Engineer: A phenylalanine on one of the target's helices sits in the middle of this site. The target is a polyketide cyclase from Pseudomonadota: MLKTVNVSKTMPIPAETVWSAIAGIGGLERWFPVIAACRVQGDGVGALRVLTLAAGGEMTDRIELIDHDRRRFRYNRIESPFPVNRYLGTVDVAETVDGRTVVEWVVDIEAEAESRELLEFVRQAITDGVAGLERDLLDLAASISASEAL
The starting binder is a nanobody, numbered sequentially along its chain: EVQLVESGGGLVQPGGSLRLSCAASGVTSSFDIMGWFRQAPGKGREFVATHLRLGSFSRTNYADSVKGRFTISRDNAGNSVYLQMNSLRAEDTAVYYCLFSYYQPDSSRLVYLYWGQGTQVTVSS
How do they meet?

Analyst: That phenylalanine is target F121, touched by binder F31 in CDR1 and Y103 and L110 in CDR3. CDR2 covers the target loop around F82 and P83, while the framework rests on target A55 and G56. All structures and outcomes here come from comparing computed models, not from measurements.

Engineer: Is Y103I/L110F, in CDR3, likely to reinforce the interaction?

Analyst: No, it is predicted to undermine it badly. Binder Y103 and L110 both lie against target F121 and Q124. This candidate has no reliable placement, and neither edit can be blamed alone. The starting design remains our reference.

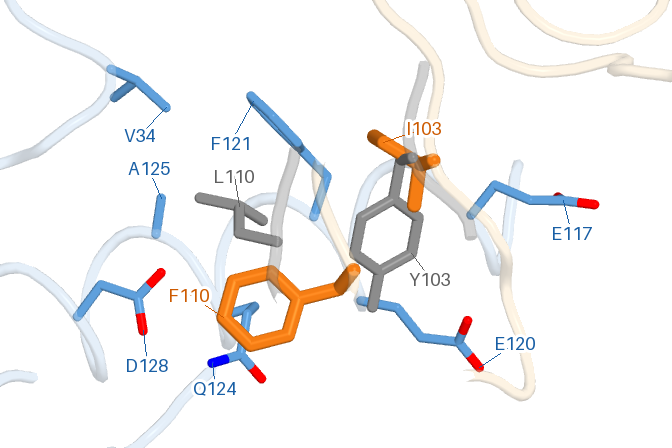
Y103I/L110F overlaid on the earlier pose near target F121 and Q124, with old side chains gray, new ones orange and target residues blue. Here and below, any dashes link polar atoms that lie close in one sampled model; a bond that most other predictions lack is treated as absent in the text.

Engineer: Does S101D/Y103R, also in CDR3, bind more tightly or more loosely than the reference?

Analyst: Far more loosely, in the prediction. Binder S101 only grazes target A55, while Y103 covers target E120, F121 and Q124. Charges may suit this largely nonpolar patch poorly, but no dependable pose emerges to show it.

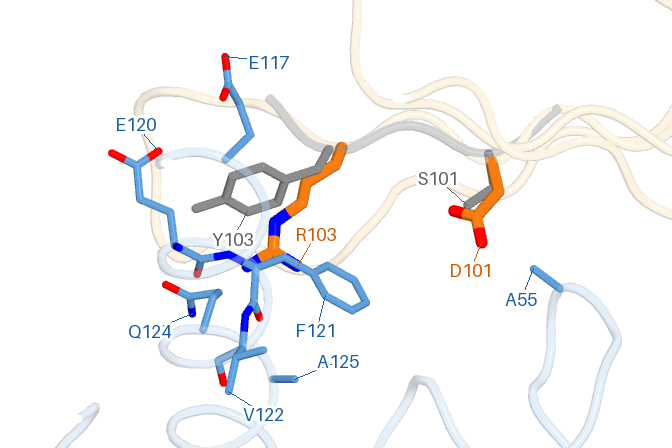
S101D/Y103R overlaid on the earlier pose near target A55, E120 and F121.

Engineer: Does S108G/V111L, in the same loop, lose affinity?

Analyst: No, it gains predicted affinity and becomes the reference. Binder position 108 skims target Q124 either way. Binder V111 hardly reaches target V34 and F121, whereas the longer leucine settles against F121, and binder L113 picks up target A55. Better nonpolar packing is a plausible cause, though the edits are not separated.

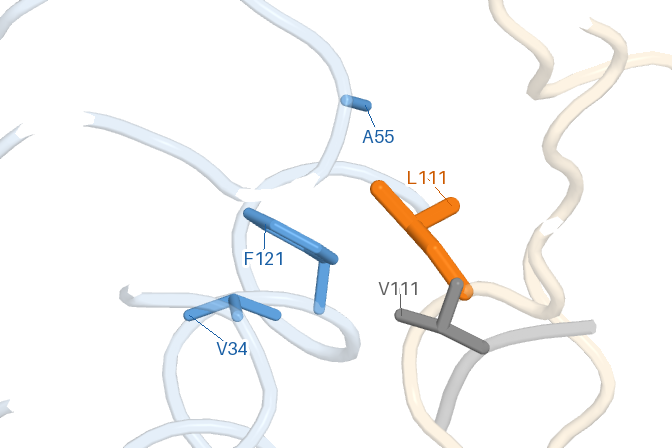
V111L beside target V34, A55 and F121.

Engineer: Would F31L/L54R hurt how the binder sticks?

Analyst: Yes, it's predicted to hurt a lot. Binder F31 lies against target F82, E117 and F121, and L54 in CDR2 against target E117 and L118. The candidate cannot be placed with confidence. Losing the ring, adding a charge or both could be responsible.

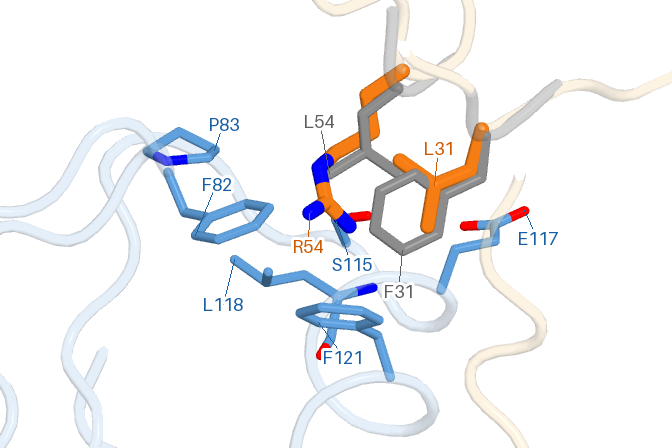
F31L/L54R overlaid on the earlier pose near target F82, E117, L118 and F121.

Engineer: Does R59P/Y103K reduce binding?

Analyst: Yes, predicted binding falls sharply, leaving no trustworthy pose. Binder R59 in CDR2 hydrogen-bonds to the backbone of target S80, P81 and F82 and forms a salt bridge with target E112. Proline can do neither, and lysine removes a ring from beside target F121, so either edit could be costly.

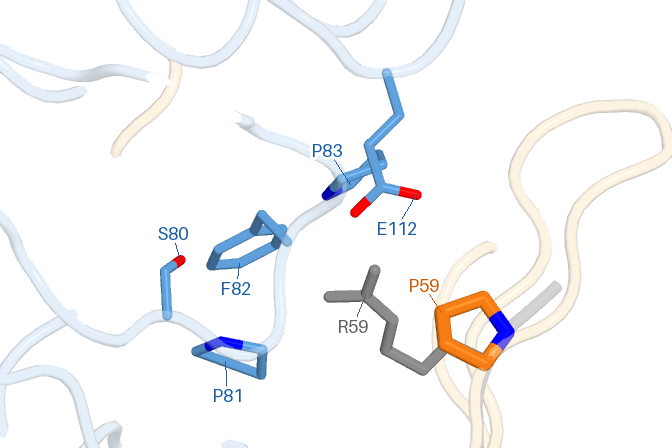
R59P overlaid on the earlier pose near target S80, P81, F82 and E112.

Engineer: What happens to binding with L110V/L113D?

Analyst: It is expected to get much weaker. In CDR3, L110 contacts target V34, F121, Q124 and A125, and L113 contacts target A54 and A55. Aspartate seems a poor partner for those alanines, but the new placement is uncertain and the valine's share is unknown.

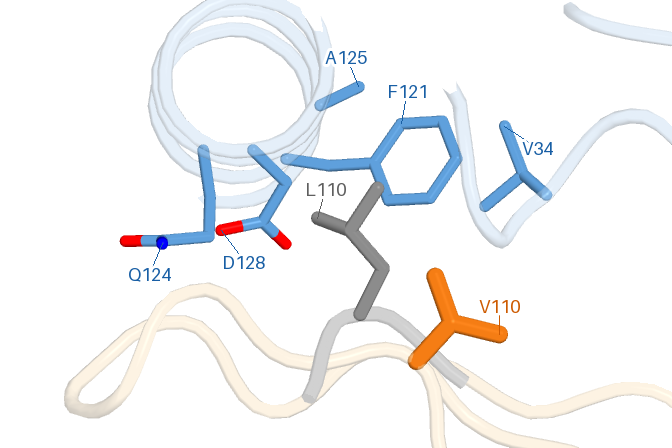
L110V overlaid on the earlier pose near target V34, F121, Q124 and A125.

Engineer: Is L54K alone likely to reinforce the interaction?

Analyst: No, the modelled interaction is severely undermined, with no settled pose. Binder L54 touches target E117 and L118. Although a lysine might seem to suit the glutamate, the result suggests that leucine's nonpolar packing matters more.

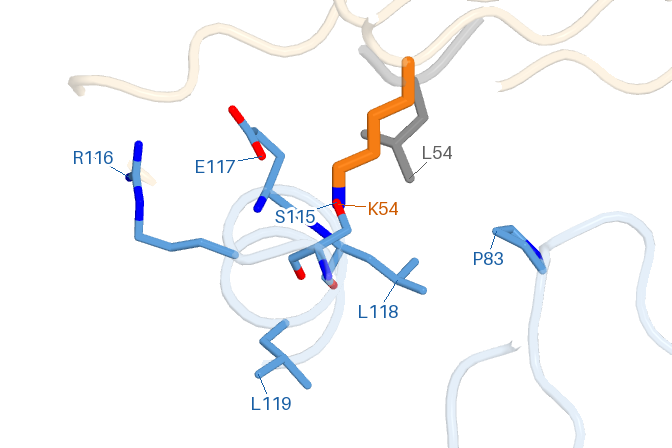
L54K overlaid on the earlier pose near target E117 and L118.

Engineer: Does L54G/F57Y, in CDR2, bind more tightly or more loosely?

Analyst: Much more loosely, as computed. Glycine removes the side chain that meets target E117 and L118, while tyrosine adds a hydroxyl to the ring resting on target P83. The new contacts are unreliable. A need for binder L54 would fit, but the tyrosine may contribute too.

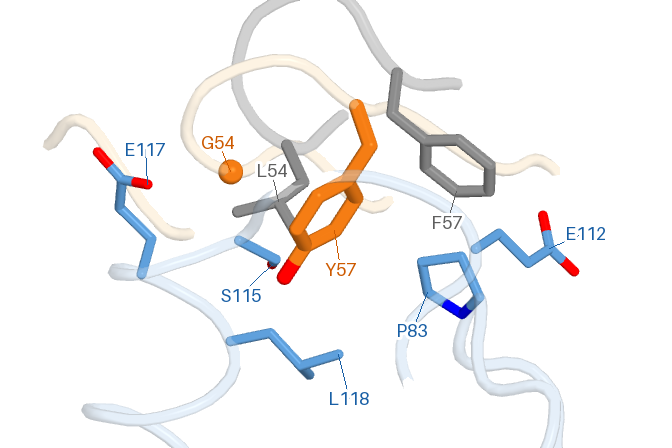
L54G/F57Y near target P83, E117 and L118.

Engineer: Does L110A lose affinity?

Analyst: No, it gains a great deal of predicted affinity and is carried into the reference. The alanine gives up target V34 but keeps F121, Q124 and A125, and its backbone now hydrogen-bonds to target D128. Binder F31 also gains target L118. The small side chain may let CDR3 sit closer to the helix.

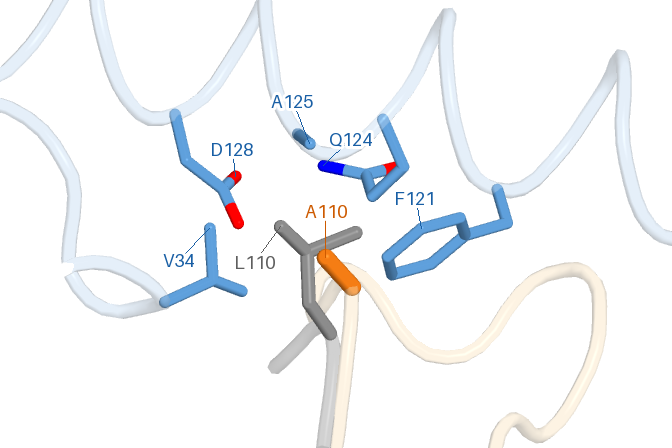
L110A beside target F121, Q124, A125 and D128.

Engineer: Would F57V/Y103F hurt?

Analyst: No, it's predicted to help, and both edits join the reference. Binder V57 still meets target P83, and F103 keeps target E120 and F121 without the hydroxyl. Binder R59 actually loses its hydrogen bonds to target S80 and P81, along with its packing against P81, so the contacts don't explain the gain.

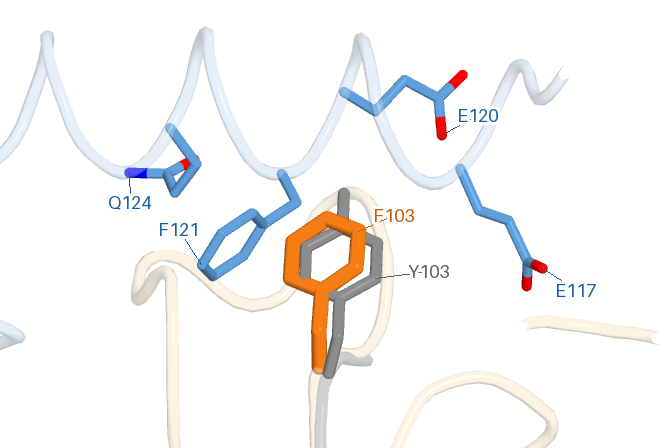
Y103F beside target E120 and F121.

Engineer: Does F31W/L99M reduce binding?

Analyst: Yes, it reduces predicted binding. Binder W31 keeps target F82, E117 and F121 but loses L118, while M99 in CDR3 touches target A55 as leucine does. Binder F103 gains target Q124, but binder S30 loses its hydrogen bond to target E117, and binder I33 leaves target A55. The larger ring may displace CDR1, though it isn't tested alone.

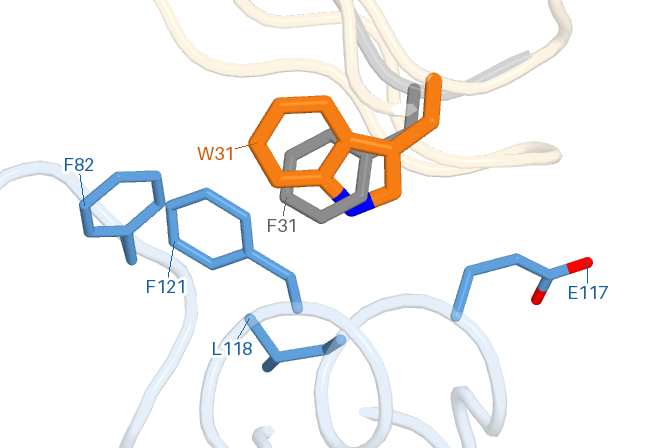
F31W among target F82, E117, L118 and F121.

Engineer: What happens if we go with L111W?

Analyst: Modelled binding gets much weaker. Tryptophan keeps the leucine's contacts with target V34 and F121 and also reaches F82. Touching more residues need not mean fitting better, and the ring may be too bulky for this space.

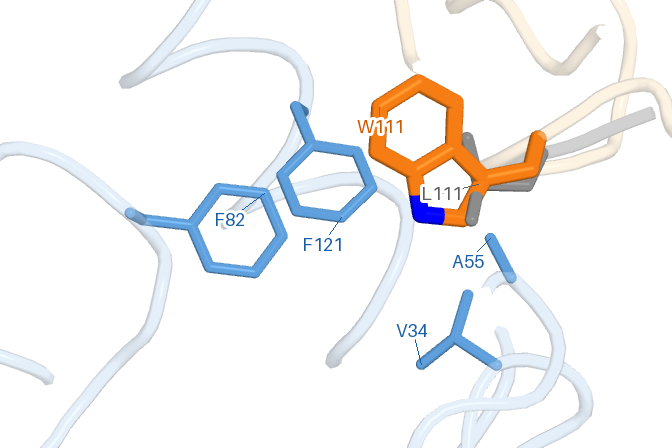
L111W among target V34, F82 and F121.

Engineer: Is L113E likely to reinforce the interaction?

Analyst: No, it is predicted to undermine it. Both side chains contact target A54, but glutamate brings a charge that an alanine side chain cannot balance. A nonpolar preference here would also fit the earlier candidate containing L113D.

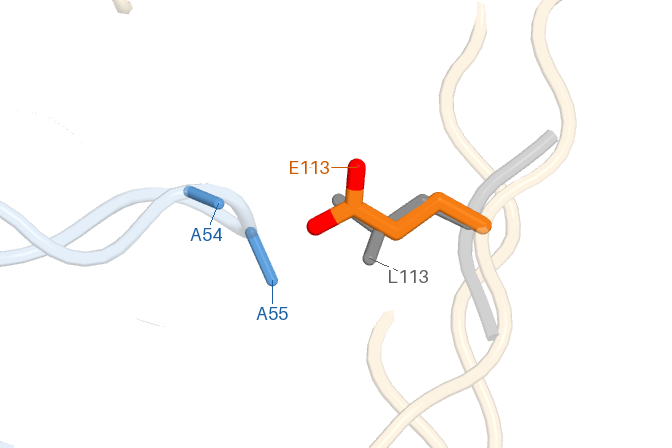
L113E beside target A54 and A55.

Engineer: Does L99F/R109Y, in CDR3, bind more tightly or more loosely than the reference?

Analyst: Far more loosely, by prediction. Binder L99 rests on target A55, and R109 only brushes target Q124 and D128. Either new ring might crowd the interface, but without a credible pose the cause stays open.

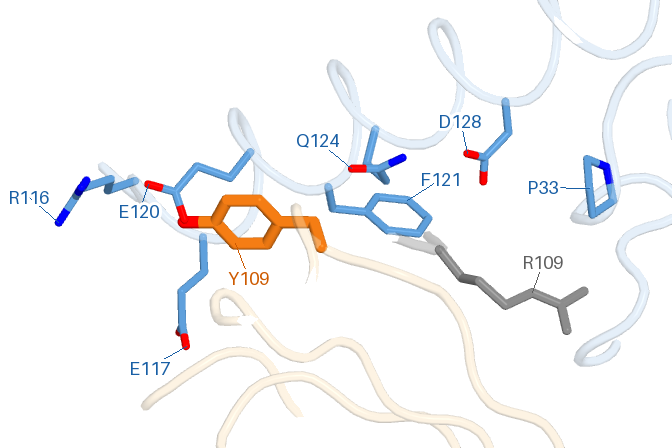
R109Y overlaid on the earlier pose near target Q124 and D128.

Engineer: Does R59K/S101Y lose affinity?

Analyst: Yes, much predicted affinity is lost. Binder K59 keeps the salt bridge to target E112 and adds P83. Binder Y101 presses against target A55 and F121, and binder L54 gains target S115. However, binder A110 loses target F121, A125 and the hydrogen bond to D128. The tyrosine may push that part of CDR3 off the helix, though the lysine cannot be cleared.

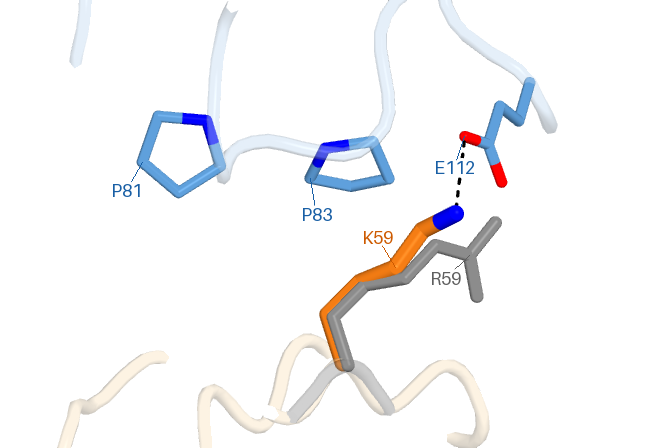
R59K near target P81, P83 and E112.

Engineer: Which design comes out best overall?

Analyst: The one carrying F57V/Y103F/S108G/L110A/V111L. It has a confidently modelled interface and is predicted to bind far better than the start. Its sequence is: EVQLVESGGGLVQPGGSLRLSCAASGVTSSFDIMGWFRQAPGKGREFVATHLRLGSVSRTNYADSVKGRFTISRDNAGNSVYLQMNSLRAEDTAVYYCLFSYFQPDSGRALYLYWGQGTQVTVSS

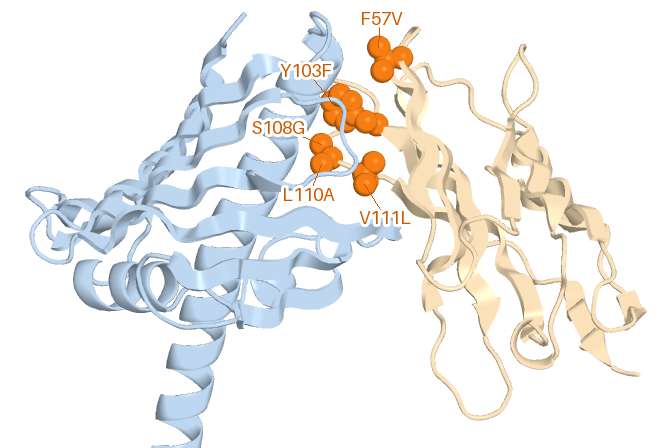
The final complex, with the target pale blue, the binder pale orange and side chains that differ from the start as orange spheres.

Engineer: What does this target want from a binder?

Analyst: The predictions favor a nonpolar cover around target F121, with phenylalanines at binder 31 and 103, leucine at 111 and alanine at 110. That alanine, with its backbone bond to target D128, is the only gain traced to a single edit. They also favor leucine at binder 54, against target P83 and L118, and at binder 113, against target A54.

Binder V57 on target P83, L99 and the framework phenylalanines around target A55 and G56, and the polar links from binder R59 to target E112 and binder S30 to target E117 support the interface, though none is tested alone.

The predictions argue against lysine at binder 54, an acid at 113 and tryptophan at 111. Less certainly, because those edits come paired, they disfavor losing the ring at binder 103, resizing F31, replacing R59 or enlarging S101.